The binder covered a patch of a PadR family transcriptional regulator from Bacillota where helices meet neighboring strands and loops. The helices presented tyrosine and histidine rings, a proline, a glycine and a glutamate, while the strands and loops added several arginines, more tyrosines and another glutamate.

Target sequence: MTVDKSLLAGSTTMLVLKLLDGQDMYGYQMIEELARRSERAFALKTGTLYPLLHSLEEKELIRSYEKDEGAARPRRYYHLECKGQHLLREKEVEWATFTTAVDRVLKGGVCLGSA

The starting design was a helical minibinder of 72 residues: MIERVLRALRRRARTRADRRLYRRVRRWMRRARREGISLSAIYFTADNMLNEAPEGGEALRRELRRVVRAAQ

The predicted pose of the binder on its target:
């Protein structure tokens, strides 16, 4: 069920930006949603997520704001900026190119019973 | 510099939950510093780790913000 962490690390930026595509989320929400969408194949930790979010905000790819939800502690939500949307689309194209290339090699190697 | 912050947090870790949280944050902060993560990213991450803890963390978070603000 689990995926090698090095493969996850290569896609983490794209996945985090994708979680914010069309909706704002707070950090723990992103962790839970990533796990849910990947059927627990991806397990992202706060110690990995927050340094990345900090970097993305410094680059103006995302921005954050606090939202009072009636709890004692307001939550920090993240919003995907236009620059971040452009980067996400680039990453998606790169991913599509990569997976297509990998599949061509694997399909050629599994090329229907080639012995 | 992070050691000054860690000493201040240690002094504020009075409950069992806060002591556990302090140790977790300390371990992460020291590793992050060794790995070259910037101080601003380290303090940002620590603040969020303390805010999202299921139990405790409030006194530690206030102290973290106080010590970091005093260093600006």
């Amino acid at each position: 069920m689990t995926v090698d962490k090095s493969l996850l690390a290569g896609s983490t930026t794209m996945l985090v930006l994708k979680l914010l595509d069309g909706q704002d989320m707070y950090g723990y929400q992103m962790i839970e949603e990533l796990a849910r969408r990947s059927e627990r194949a991806f397990a992202l930790k706060t110690g990995t997520l927050y340094p990345l979010l900090h970097s993305l905000e410094e680059k103006e790819l995302i921005r954050s704001y606090e939202k009072d939800e009636g709890a004692a502690r307001p939550r920090r939500y993240y919003h995907l900026e236009c620059k971040g949307q452009h980067l996400l689309r680039e990453k998606e194209v790169e991913w599509a190119t990569f997976t297509t290339a990998v599949d061509r090699v694997l399909k050629g190697g599994v090329c229907l019973g080639s012995a | 510099m992070i050691e000054r912050v860690l000493r201040a947090l240690r002094r504020r870790a009075r409950t069992r939950a806060d002591r556990r949280l302090y140790r977790r944050v300390r371990r992460w902060m020291r590793r992050a510093r060794r790995e070259g993560i910037s101080l601003s990213a380290i303090y940002f991450t620590a603040d969020n780790m303390l805010n999202e803890a299921p139990e405790g963390g409030e006194a530690l978070r206030r102290e973290l913000r106080r010590v970091v603000r005093a260093a600006q």

All structures and binding effects described here were predicted by computation, and none was measured in an experiment. Each trial began from the best design so far and was compared with it. Edits always refer to the binder.

Trial 1, N48G+E52R, was computed to be strongly unfavorable. In the starting design, binder Asn48 in the third helix and Glu52 in the following loop both lay against target Tyr50, and Glu52 also hydrogen-bonded to it. The variant could not be placed reliably, so what became of these contacts was unknown.

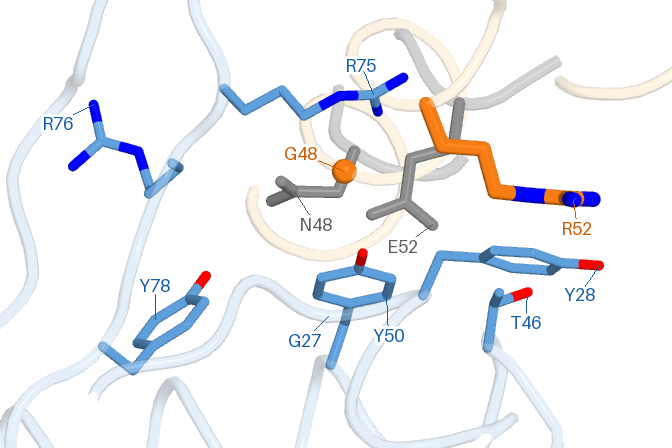
N48G+E52R near target Tyr28, Tyr50 and Arg75, with old side chains in gray, new ones in orange and target residues in blue. Each close-up shows one of several predicted models, with close polar atoms joined by dashes; only those that persist from model to model count as bonds in the text.

In trial 2, R24M+A41L+A53M gave a much poorer predicted binder. Binder Ala41, in the third helix, had rested on target His54, while Arg24 and Ala53 only grazed target Thr46 and Arg73, respectively. No dependable binding mode emerged. Leucine may have been too large for position 41, though the three effects could not be separated.

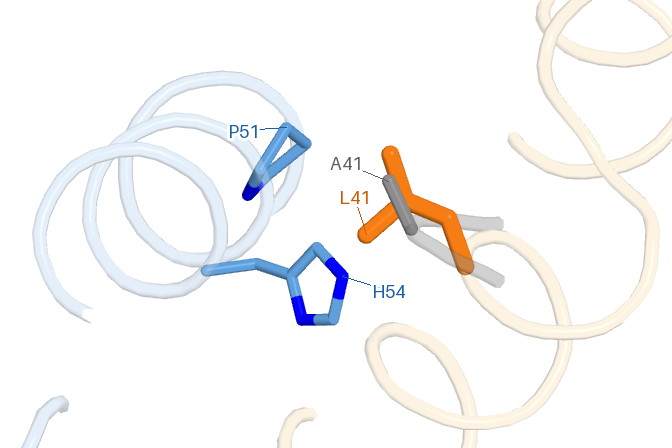
A41L beside target Pro51 and His54.

The edits of trial 3, F44L+N51W, were computed to be highly unfavorable. Binder Phe44 had nestled among target Tyr50, His54, Arg76 and Tyr78, and the backbone of binder Asn51 had hydrogen-bonded to target Arg73. The variant's placement was uncertain, perhaps because leucine could not cover the same surface as a ring, or because tryptophan crowded the loop.

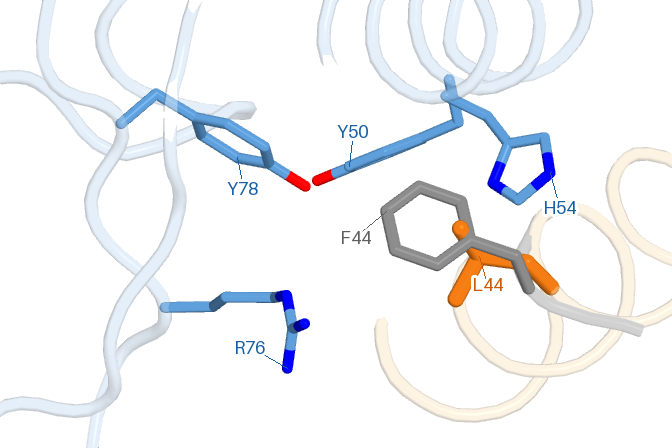
F44L among target Tyr50, His54, Arg76 and Tyr78.

Trial 4 introduced R12P+F44Y+A59R and yielded a better predicted binder. Binder Tyr44 kept its ring against target Tyr50 and His54, and exchanged packing with target Arg76 and Tyr78 for hydrogen bonds to Glu57 and Tyr78. A hydroxyl plausibly suited the polar rim of this aromatic site. Binder positions 12 and 59 made no lasting target contact before or after, but indirect contributions remained possible. All three edits were carried forward.

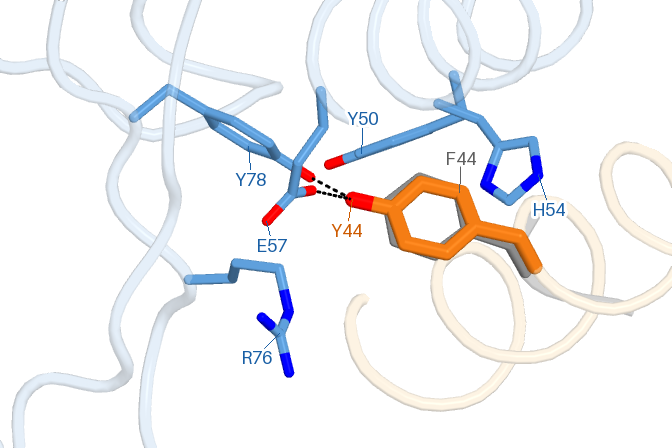
F44Y with target Tyr50, His54, Glu57 and Tyr78.

With S40A+Y44F+N51E, trial 5 produced a far poorer predicted binder. Binder Ala40 could not make serine's hydrogen bond to target His54, and Phe44 kept its packing but lost the bonds to target Glu57 and Tyr78. Binder Glu51 merely brushed target Arg73 and Pro74, where asparagine had hydrogen-bonded. Backbone bonds from binder Leu50, Ala53 and Gly56 to Arg73 also vanished, suggesting that the whole loop had loosened.

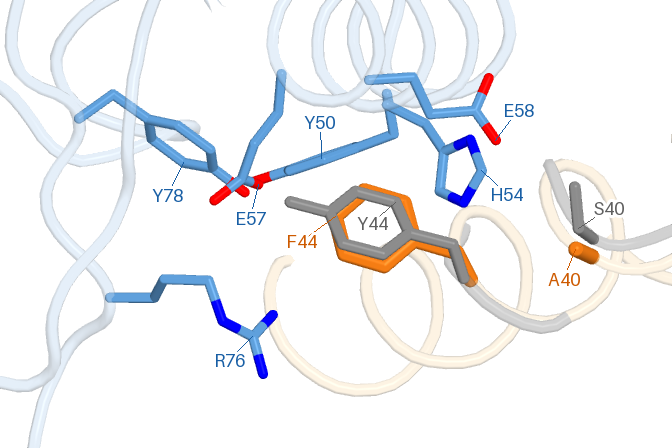
S40A+Y44F near target Tyr50, His54, Glu57 and Tyr78.

Trial 6 combined Y44F+E52V+A53H, a set computed to be very unfavorable. It removed the binder groups that had hydrogen-bonded to three target residues: the Tyr44 hydroxyl to Glu57 and Tyr78, and the Glu52 carboxylate to Tyr50. It also enlarged binder Ala53, whose backbone had bonded to target Arg73. The resulting complex was too uncertain to interpret.

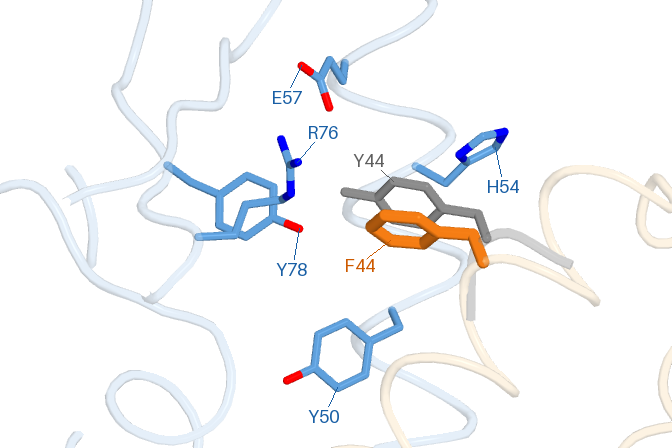
Y44F among target Tyr50, His54, Glu57 and Tyr78.

A41L+M49L, in trial 7, made a much poorer predicted binder. Binder Ala41 had fitted against target Pro51 and His54, whereas binder Met49 scarcely reached target Thr46. The variant found no convincing position. As in trial 2, leucine may have held apart helices that a methyl group allowed to meet.

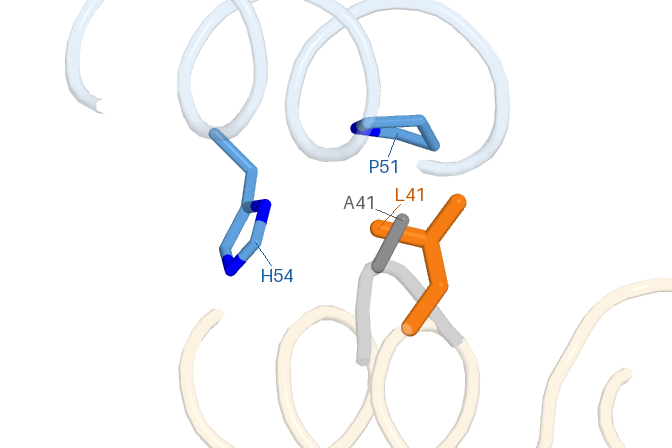
A41L next to target Pro51 and His54.

In trial 8, W28L+A41F+A71N was computed to be strongly unfavorable. Binder Trp28, in the second helix, had covered target Gly47 and Pro51 and hydrogen-bonded to the Gly47 backbone, while binder Ala71 had no steady partner. The new arrangement was unresolved. Leucine lacks the indole's breadth and hydrogen-bond donor, and phenylalanine probably overfilled position 41, so either could have contributed.

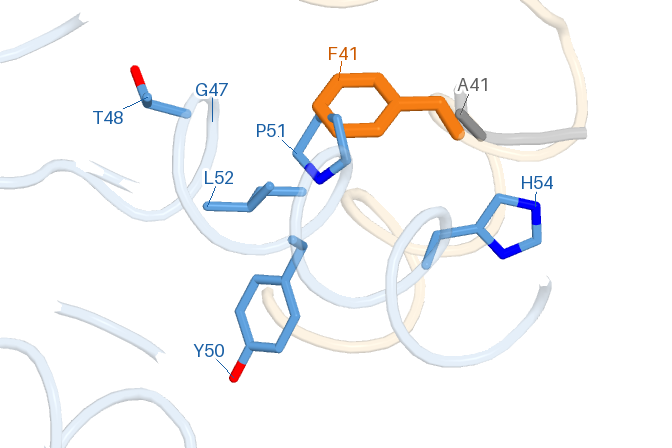
A41F near target Gly47, Pro51 and His54, with the variant laid onto the earlier design's pose.

Trial 9 tested T45F+A53L, and the result was a far poorer predicted binder. Binder Thr45, one helical turn from Ala41, had sat against target Tyr50 and Pro51, and the Ala53 backbone had bonded to target Arg73. Both edits added bulk close to the target, which suggested crowding, although no trustworthy structure was available to show it.

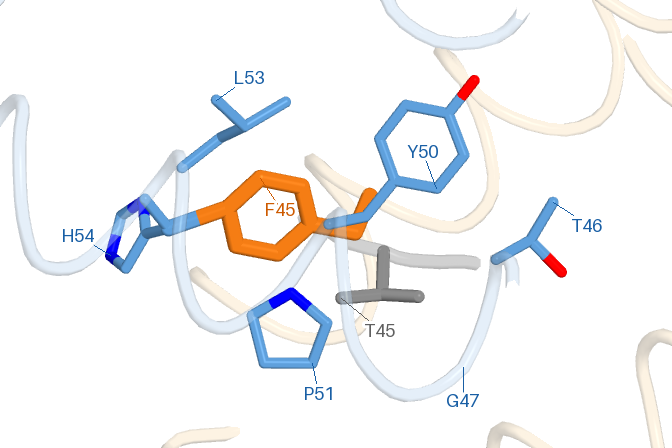
T45F beside target Gly47, Tyr50 and Pro51.

For trial 10, W28Q+T45R was computed to be highly unfavorable. Binder Trp28 and Thr45 had together covered target Gly47, Tyr50 and Pro51. The variant could not be positioned with confidence. Flexible, polar glutamine and charged arginine were probably poor substitutes against this surface of rings and backbone.

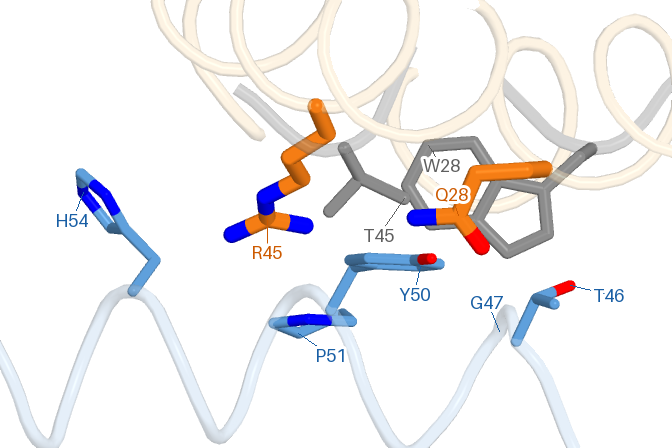
W28Q+T45R near target Gly47, Tyr50 and Pro51.

Trial 11, S40A+R61Q, was computed to be favorable. Binder position 40 gave up its hydrogen bond to target His54, and binder Tyr44 lost its bond to target Glu57. In the binder's fourth helix, position 61 traded a glancing contact with target Glu66 for one with Arg73. These contacts did not explain the gain, though removing a positive charge near the target's arginines may have helped. Both edits were kept.

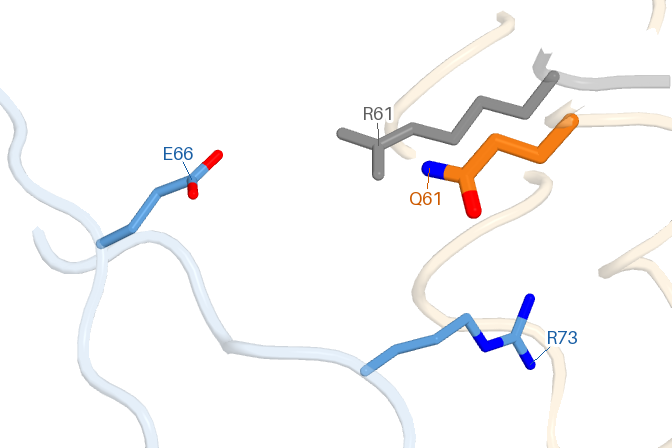
R61Q with target Glu66 and Arg73.

In trial 12, N48S+N51I+E52A led to a much poorer predicted binder. Binder Asn48 had leaned on target Tyr50, Asn51 had hydrogen-bonded to the backbone of target Pro74, and Glu52 had skimmed target Tyr26, Tyr28 and Tyr50. An isoleucine side chain cannot supply that hydrogen bond, but with no reliable placement and three simultaneous edits, the cause remained open.

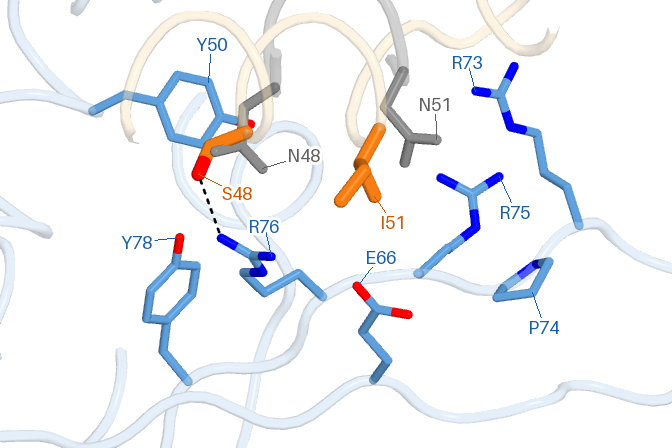
N48S+N51I near target Tyr50, Arg73, Pro74 and Arg75.

Trial 13 paired Y43L+N48G and gave a poorer predicted binder. Binder position 43 had no steady target contact in either form, and Gly48 retained only a trace of asparagine's contact with target Tyr50. Binder Tyr44 gained packing with target Leu53 and recovered its bond to Glu57, while binder Glu52 settled against target Gly27. The lost packing, or reduced stability of the binder's helix, may have outweighed these gains.

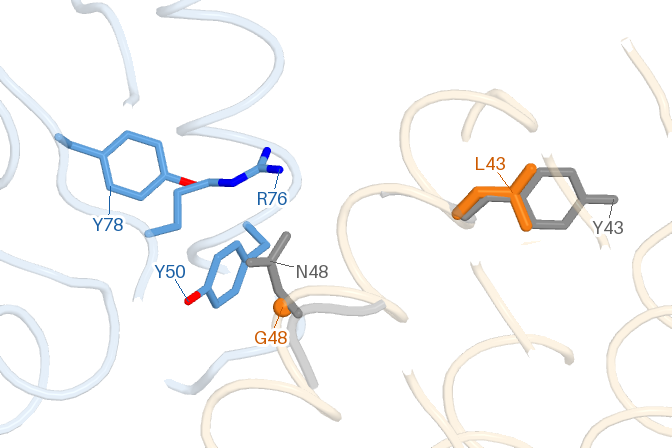
Y43L+N48G with target Tyr50, Arg76 and Tyr78.

The combination in trial 14, A40L+A41L+Q61R, was computed to be very unfavorable. Binder Ala41 had pressed against target His54, with Ala40 just reaching it, and binder Gln61 had lightly touched target Arg73. No credible complex was obtained. Crowding at position 41 was again plausible, possibly compounded by the second leucine and the restored positive charge.

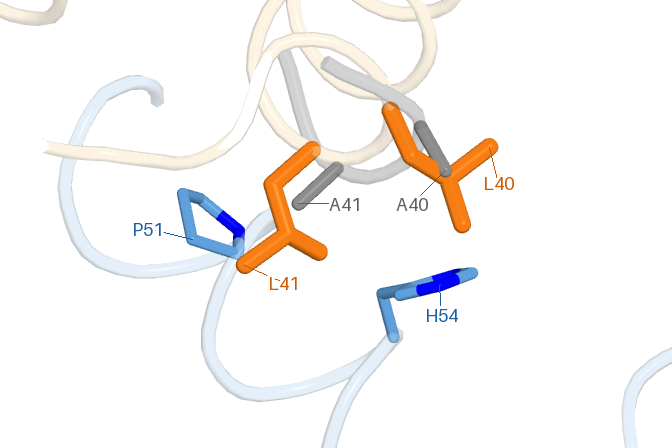
A40L+A41L beside target Pro51 and His54.

From W28F+M49L+N51S, trial 15 produced a far poorer predicted binder. Binder Phe28 still covered target Gly47 and Pro51 but lacked tryptophan's hydrogen bond, and binder Ser51 lost asparagine's bond to the target Pro74 backbone. New contacts did not compensate: binder Leu49 and Ile37 met target Thr46 and Pro51, respectively, and binder Glu52 bonded to the target Tyr28 backbone. The lost hydrogen bonds may therefore have mattered more than the added packing.

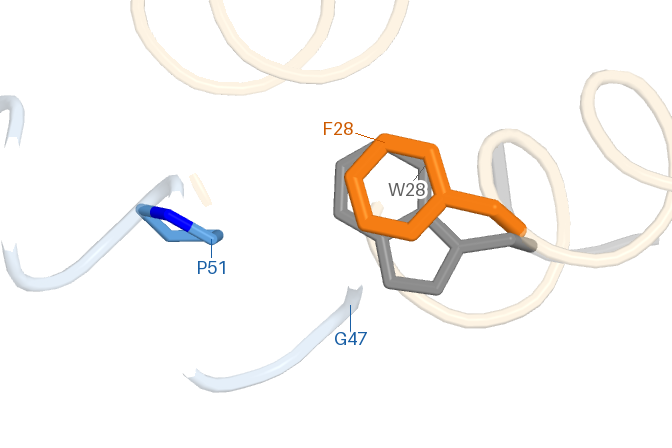
W28F with target Gly47 and Pro51.

Trial 16, A53G+G56S, was computed to be strongly unfavorable. Both binder loop positions lost their backbone hydrogen bonds to target Arg73, as did binder Leu50. The binder shifted, bringing its Leu60 against target Tyr28 and its Arg4 near the similarly charged Arg73. Glycine permits backbone angles that other residues resist, so adding one and removing another may have reshaped the loop.

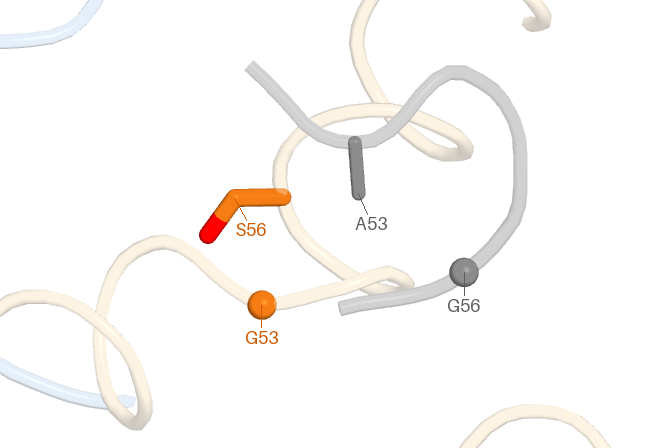
A53G+G56S, with the old binder laid onto the new pose and no target residue near enough to be drawn.

In trial 17, Y44F+Q61P gave a much poorer predicted binder. Binder Tyr44 had touched target Tyr50, His54 and Arg76 and hydrogen-bonded to Tyr78, but Phe44 retained only His54 as the binder moved. Binder Pro61 lost glutamine's faint contact with target Arg73, and the backbones of binder Leu50 and Gly56 released that arginine too. Both the missing hydroxyl and a proline within the fourth helix were plausible causes.

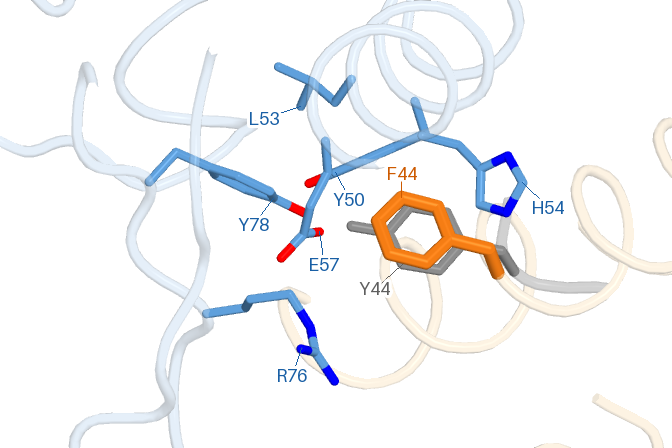
Y44F near target Tyr50, His54, Arg76 and Tyr78.

Trial 18 applied A40S+N48G+E52R, which was computed to be favorable. Binder Ser40 restored the hydrogen bond to target His54, and Gly48 bonded through its backbone to target Tyr50, where asparagine had simply packed. Whereas binder Glu52 had only skimmed the target's tyrosines, Arg52 lay against target Tyr28 and made backbone bonds to Arg73 and Arg75. Binder Tyr44 also gained packing with target Leu53 and Tyr78 and a bond to Glu57. Glycine may have allowed a closer approach while arginine's long side chain covered the tyrosine ring. All three edits were kept.

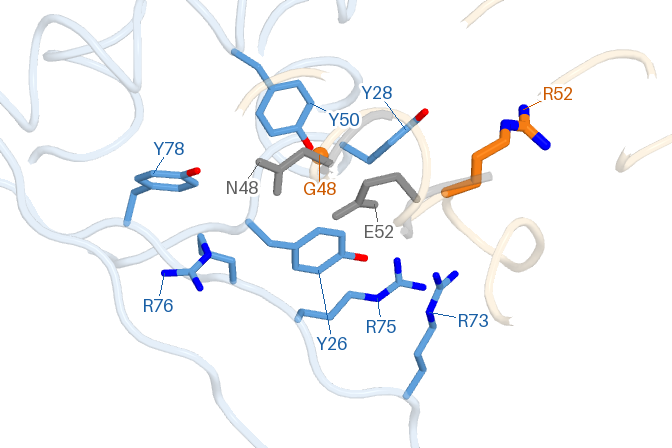
N48G+E52R with target Tyr28, Tyr50, Arg73 and Arg75.

The design from trial 18 was the best overall, a far better predicted binder than the start, with a confidently modelled interface. It carried R12P+F44Y+N48G+E52R+A59R+R61Q, position 40 having returned to serine.

Final sequence: MIERVLRALRRPARTRADRRLYRRVRRWMRRARREGISLSAIYYTADGMLNRAPEGGERLQRELRRVVRAAQ

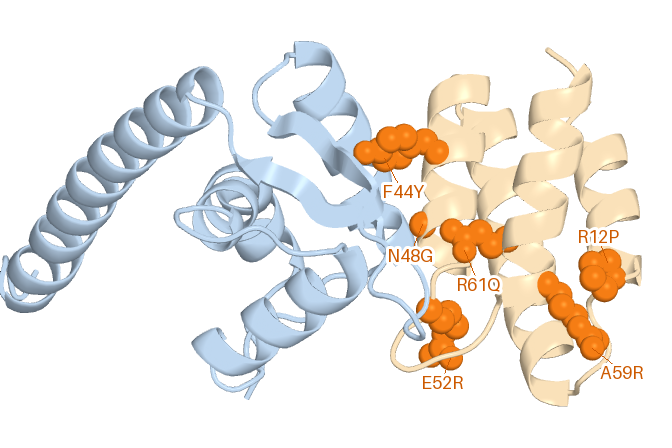
The whole final complex, with the target in pale blue, the binder in pale orange and side chains that differ from the start as orange spheres.

Against the target's helices, the predictions favored aromatic side chains that could also hydrogen-bond, flanked by small ones. Binder Trp28 covered target Gly47 and Pro51, and binder Tyr44 lay among target Tyr50, Leu53 and His54 while bonding to Glu57 and Tyr78. Compact Ala41 and Thr45 completed this face of the binder, with serine or alanine tolerated at position 40.

Around target Arg73, Pro74 and Arg75, the predictions favored a binder loop that offered its backbone for hydrogen bonds and retained Asn51, Ala53 and Gly56. In the final model, binder Glu58 and Arg65 added salt bridges to target Arg73 and Glu66, respectively, and binder Gln61 hydrogen-bonded to Arg73. The value of binder Gly48 and Arg52 depended on context: the pair was computed to be strongly unfavorable in the starting design, yet belonged to the best one once R12P+F44Y+A59R+R61Q was present.

The predictions argued against bulk at binder positions 41 and 45, against side chains that gave up the ring or the hydrogen bond of Trp28 or Tyr44, and against disturbing the loop's hold on target Arg73. Because every trial changed several residues, these preferences remained inferences from combined edits.